# Two helices of a minibinder on the UPF0102 protein ACD_51C00075G0001

The surface covered by the binder was a mixed one: greasy helix side chains lay beside a basic patch, an exposed strand edge and a loop carrying acidic residues. It belonged to the bacterial UPF0102 protein ACD_51C00075G0001, a member of an uncharacterized protein family. The binder was an 87-residue minibinder that met this surface with its first two helices. Structures and binding effects in this account were all predicted by computation; none was measured.

Target sequence: MTNQGENMARDFLLSKGYEILAMNFRAGQMGEVDIVCRDGDEVVFVEVKMRSGNDFGEPEEAVGLRKLAKIRRVAEIYLSQNRLEKSLWRIDVIAIKNNEIEHITID

Starting design: RRLLRIFLRALEAGEADAESAEEVIDILENQYRRRAREEDDDDDRRARRRFRARALEAVRKLARGLREDEDSAEFREAREDLRELVQ

In the starting model, the binder's helix 1 ran past the target's L65, L68 and I106, with its first residues beside D107. Helix 2 crossed the target's R72 and R73, then W89, and ended near D41, E42 and L88. Each round tested a pair of substitutions on the current lead, at first the starting design, and a pair was carried forward only if predicted to bind more strongly.

## The I106 edge and the middle of helix 2

The first round combined L3R + D17E. On helix 1, L3 rested against the target's I106 and shared a backbone hydrogen bond with D107; D17, in the loop after that helix, formed a salt bridge with the target's R66. Model output for L3R + D17E: strongly impaired binding to the target. No dependable placement of the binder emerged, so new contacts could not be read. E17 kept its negative charge, so the likelier problem was a charged R3 replacing a greasy side chain at I106. The starting design remained the lead.

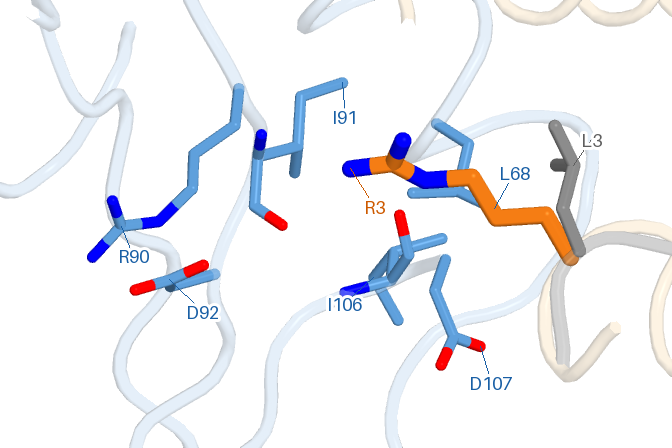
L3R near the target's I106 and D107, with the old side chain gray, the new one orange, the target's residues blue, and the variant laid onto the earlier pose. Only one of the repeated predictions is pictured each time, with dashes for its possible hydrogen bonds; only those that persist from model to model count as bonds in the text.

The next pair, S20V + I27D, lay on helix 2. S20 sat against the target's L65, and I27 against R72 and I91. On this prediction, S20V + I27D would make binding much weaker. Again the model gave no trustworthy pose. A plausible reason is that D27 put a charge where a greasy side chain had met I91. The lead did not change.

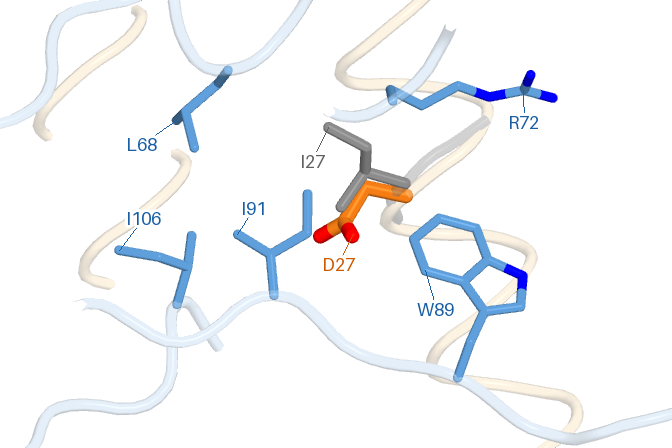
I27D near the target's R72 and I91, with the variant laid onto the earlier pose.

S20V was then paired with Q31K. The side chain of Q31 hydrogen-bonded to the backbone of the target's I106 and lay against D107. With S20V + Q31K in place, predicted binding fell sharply. Yet V20 reached L65, R66 and A69, K31 hydrogen-bonded to the backbone of D107, V24 met L65, and R35 gained a salt bridge with D107. These contacts do not explain the loss. The pair was dropped.

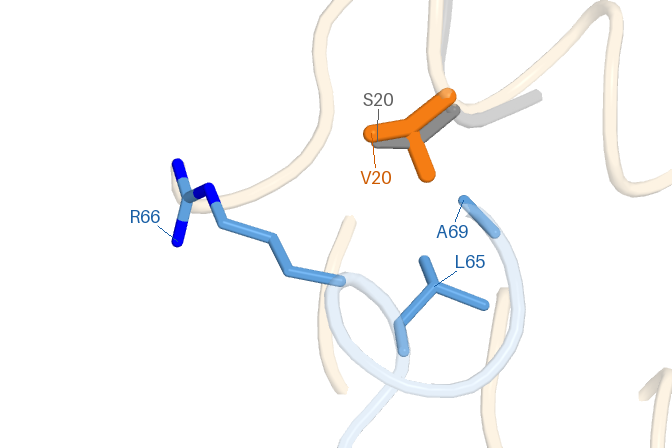
S20V beside the target's L65, R66 and A69.

## The acidic end of the site

Further along helix 2, the round tested R34L + R37K. R34 paired with the target's E42 and lay along L88 and R90, despite sharing R90's positive charge. R37 bridged to D41 and touched L88. Carrying R34L + R37K, the binder formed a predicted interaction far weaker than that of the current lead. Its pose was too uncertain to yield contacts. K37 remained positive while L34 could no longer pair with E42, so R34L may have cost more. The starting design stayed in place.

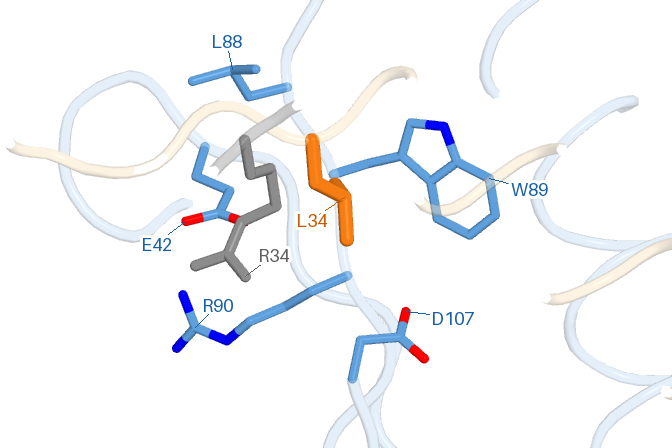
R34L near the target's E42, L88 and R90.

## Around L65 and the basic patch

Back on helix 1, the substitutions were R5Q + A10G. R5 only grazed the target's E60, and A10 rested on L65. Model output for R5Q + A10G: essentially unaltered binding to the target. Q5 held no steady contact and G10 merely brushed L65. The binder's R9 lost its salt bridge with E61, while I6 gained I106 and I27 gained L68; these gains may have offset the losses. With no advantage shown, the pair was not kept.

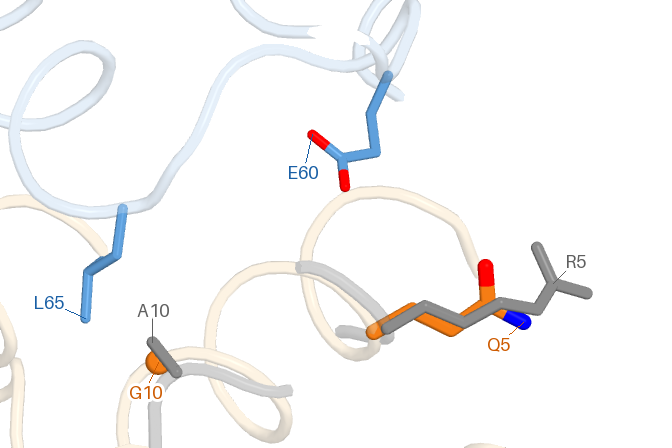
R5Q and A10G near the target's E60 and L65.

E23Y + R37E followed on helix 2. E23 formed salt bridges with the target's R72 and R73 and touched A69; R37 held its bridge to D41 and its contact with L88. On this prediction, E23Y + R37E would make binding weaker. Y23 still covered A69, R72 and R73, but E37 only skimmed L88. D26 lost its bridge to R72, while R35 gained one to D107. The likely cost was lost charge pairing, though the two substitutions cannot be separated. The lead was unchanged.

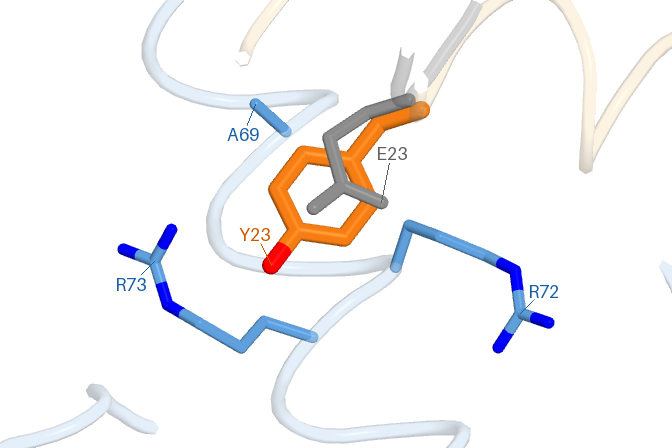
E23Y beside the target's A69, R72 and R73.

The next round joined I6E + E23R. I6 nestled among the target's G64, L65 and L68, while E23 faced the arginines as before. With I6E + E23R in place, predicted binding fell steeply, and no reliable pose was found. Both changes looked poorly matched to their surroundings: E6 brought charge to a greasy pocket, and R23 set positive against positive. The starting design was retained.

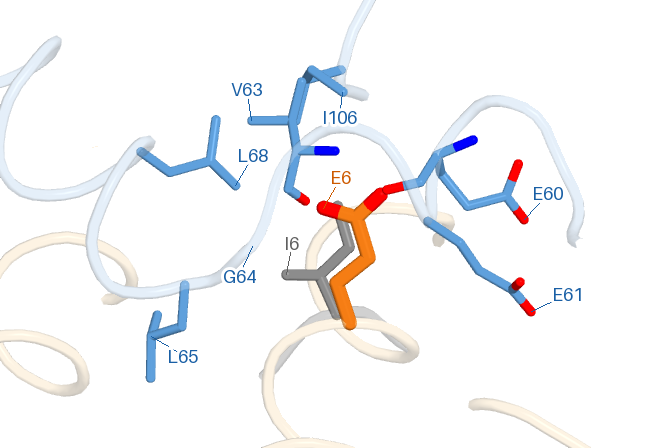
I6E near the target's G64, L65 and L68, with the variant laid onto the earlier pose.

## The L88 loop and the outer side of helix 2

E15Q + R33M came next. E15, in the loop between the helices, had no steady contact with the target; R33 lay against the target's L88. Carrying E15Q + R33M, the binder formed a predicted interaction far weaker than that of the current lead. The placement was again unreliable. Since E15 had little contact to lose, the removal of R33's charged, polar end is the likelier cause. The pair was discarded.

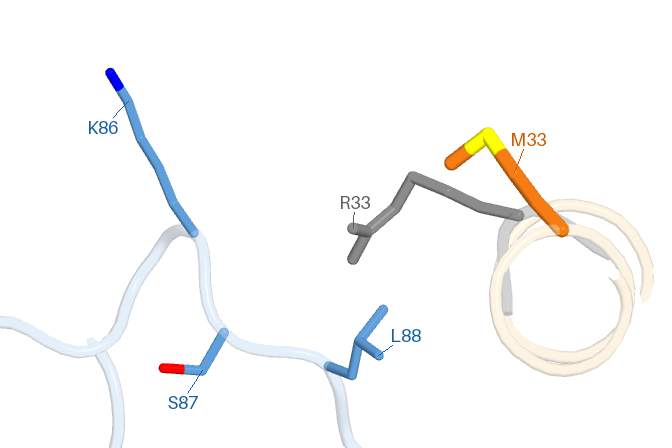
R33M near the target's K86, S87 and L88.

D26A + E38R altered two acids on helix 2. D26 bridged to the target's R72, whereas E38 sat near E42, negative beside negative. Model output for D26A + E38R: improved binding to the target. A26 kept contact with R72 but not the salt bridge, and R38 lightly touched E42. Relief of the repulsion at E42 probably helped, although the pair was not split. The design carrying D26A + E38R became the current lead.

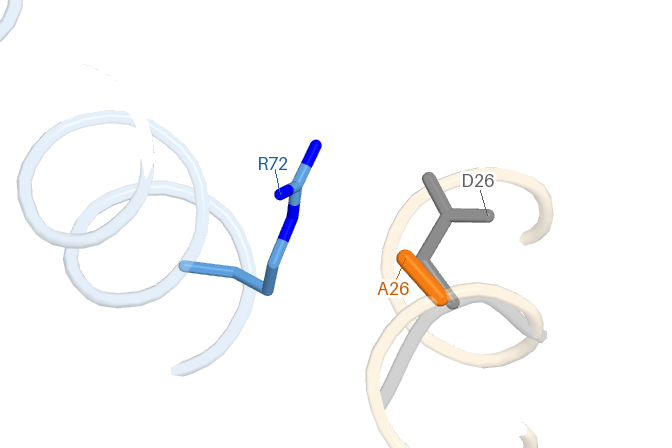
D26A beside the target's R72.

## The loop between the helices

On this new lead, A10G returned with A16R. A10 rested on the target's L65, which A16, in the loop, just reached. On this prediction, A10G + A16R would make binding much weaker. G10 grazed L65 and R16 made no steady contact; I6 gained I106, but E23 lost its bridge to R73. That lost charge pair may have contributed, but the contacts do not account for so large a fall. The lead stood.

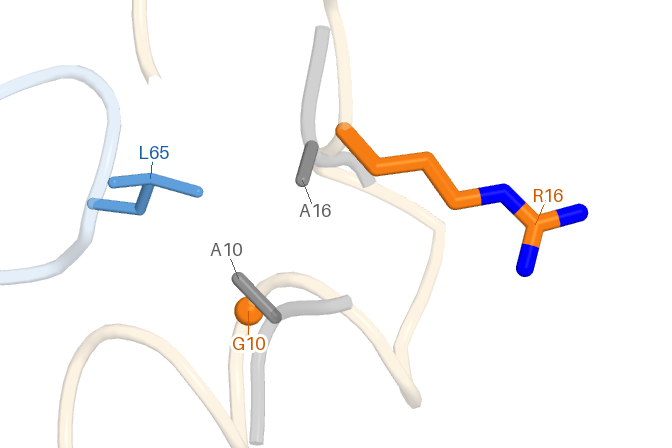
A10G and A16R near the target's L65.

A16I + S20T kept attention on L65, which A16 touched lightly and S20 more firmly. With A16I + S20T in place, predicted binding fell. I16 still only skimmed L65, while T20 met L65, R66 and A69. V24 gained L65 and I27 gained L68. Against this, R2 lost its contacts with E60 and I104 and its side-chain hydrogen bond to the backbone of T105, which may explain the decline. The pair was set aside.

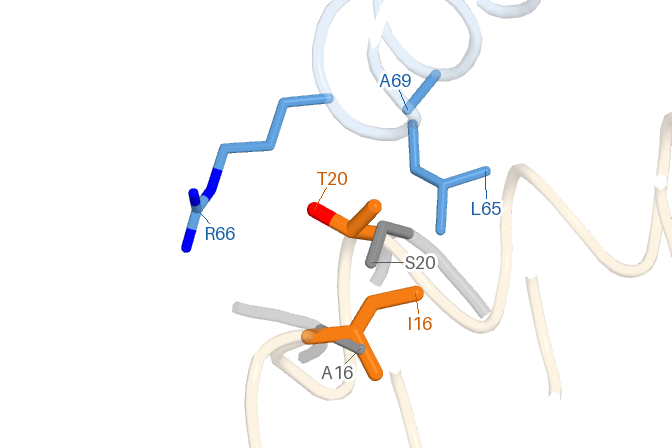
A16I and S20T near the target's L65, R66 and A69.

A16W + Q31E joined the loop to the D107 edge, where Q31 still hydrogen-bonded to the backbone of I106. Carrying A16W + Q31E, the binder formed a predicted interaction far weaker than that of the current lead. W16 did cover L65, V24 also reached it, I27 met L68, and L3 touched D107. However, S20 left L65, and R2 and L3 lost their backbone pairing with D107. E31 now lay against D107, and repulsion between the two acids is a likely contributor. The lead was kept.

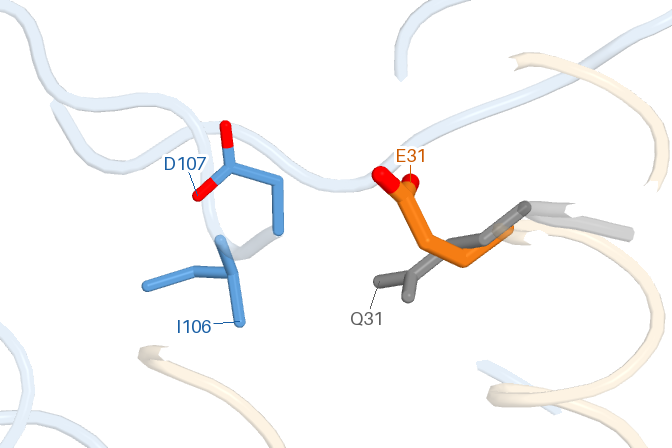
Q31E near the target's I106 and D107.

The loop was changed once more in A16Y + R33L. In this lead, R33 contacted L88 and its side chain hydrogen-bonded to the backbones of K86 and S87. Model output for A16Y + R33L: strongly impaired binding to the target. Y16 barely met L65, and L33 had no steady target contact. I6 left L65 and L68 for I106, and R5 lost a bridge to E60; D17 bridged to R66, which S20 also touched. Leucine cannot replace arginine's side-chain hydrogen bonds, a probable part of the loss. The pair was rejected.

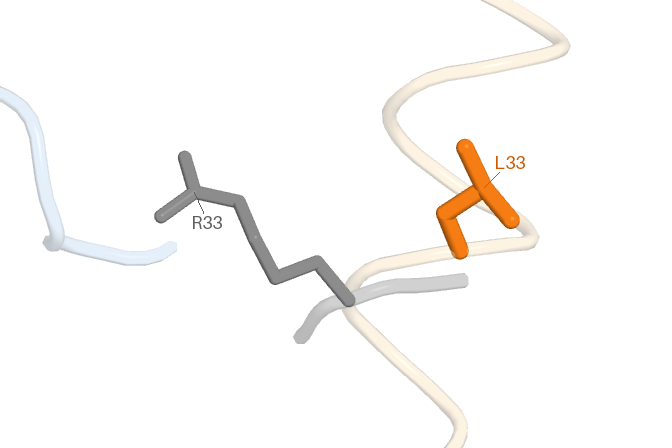
R33L with the old binder laid onto the new pose, where no target residue is close enough to be drawn.

## The N-terminus and both ends of helix 2

R1M + E23D reached the binder's first residue. R1 lay against the target's D107; E23 contacted A69, R72 and R73 and bridged to both arginines. On this prediction, R1M + E23D would make binding stronger. D23 preserved all of E23's contacts. M1 shared a backbone hydrogen bond with D107, and R2's backbone formed another to it. These added bonds may have helped, though neither substitution was isolated. R1M + E23D joined the lead.

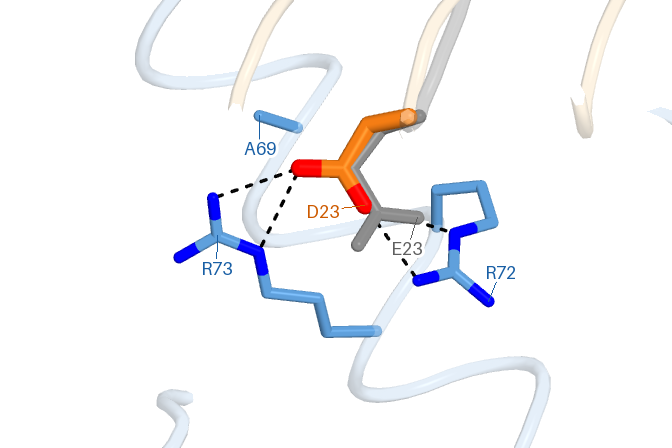
E23D beside the target's A69, R72 and R73.

S20T + R35K made two conservative changes. S20 sat on L65, and R35 brushed D107. With S20T + R35K in place, predicted binding stayed about level. T20 touched L65 and A69, and K35 brushed D107 as R35 had. D23 lost contact with R72, and R33 its bond to the K86 backbone. The similar size and unchanged charge of the new side chains fit the small effect. The lead was left as it was.

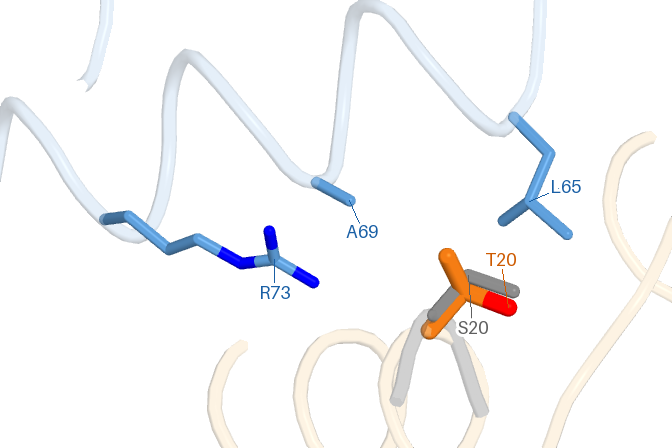
S20T near the target's L65, A69 and R73.

Q31S + R38Y followed. Q31 kept its earlier contacts, while R38 now bridged to both D41 and E42. Carrying Q31S + R38Y, the binder formed a predicted interaction that roughly matched that of the current lead. S31 hydrogen-bonded to D107, and Y38 lay on L88. R2 lost its bridges to E60 and D107 and its backbone bond to D107, but L3 touched D107, I6 met I106, and R34 bridged to D107. The gains may have balanced the losses. The pair was not carried forward.

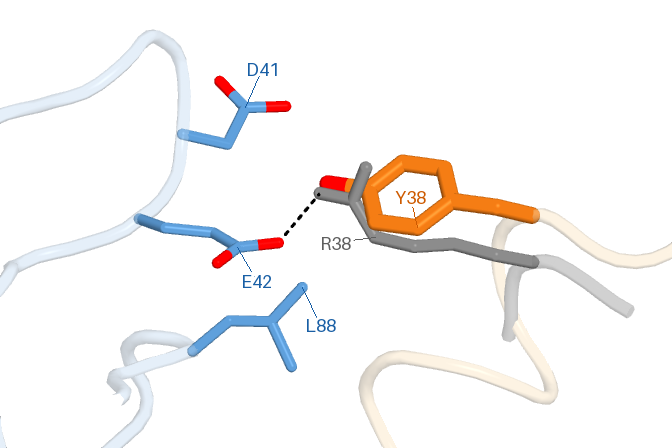
R38Y near the target's D41, E42 and L88.

## The assembled interface

The best design overall was therefore the starting sequence with R1M + E23D + D26A + E38R. It was predicted to bind far more strongly than the starting design, with a confidently modelled interface.

Final design: MRLLRIFLRALEAGEADAESAEDVIAILENQYRRRARREDDDDDRRARRRFRARALEAVRKLARGLREDEDSAEFREAREDLRELVQ

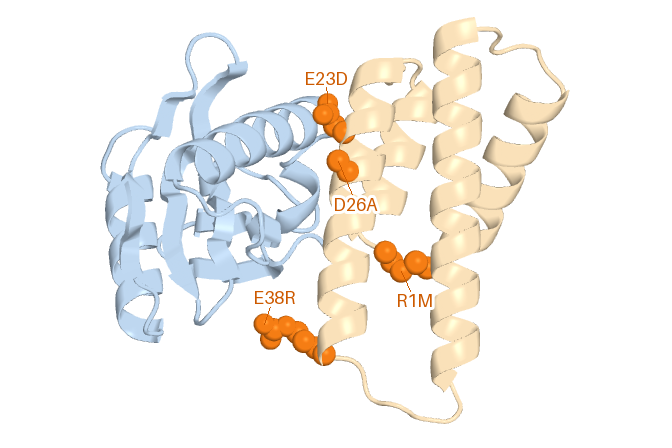
The whole final complex, with the target pale blue, the binder pale orange, and the side chains that differ from the start shown as orange spheres.

## What this target wants from a binder

The predictions favor greasy side chains at L3, I6 and I27, facing the target's I106, the L65 and L68 patch, and I91. Charged replacements there all came in much weaker pairs. Beside R72 and R73, position 23 favors an acid: aspartate served in an improved pair, whereas tyrosine and arginine appeared in weakened ones. An acid at 26 seems dispensable, since alanine was accepted in an improved pair.

Near D41, E42 and L88, the predictions favor arginine at 33, 34 and 37. Position 38 is more flexible, with arginine and tyrosine about equal in their pairs, but glutamate there faces E42's like charge. At 31, a small or medium uncharged polar residue looks safest: glutamine and serine held up, while lysine and glutamate fell in pairs.

At 16, alanine is the cautious choice, as arginine, isoleucine, tryptophan and tyrosine all came in weakened pairs, though never alone. Position 20 accepted threonine in one level pair, while valine appeared only in much weaker ones. Glycine at 10 gave mixed results. Because every round changed two residues, these remain leanings, not settled rules.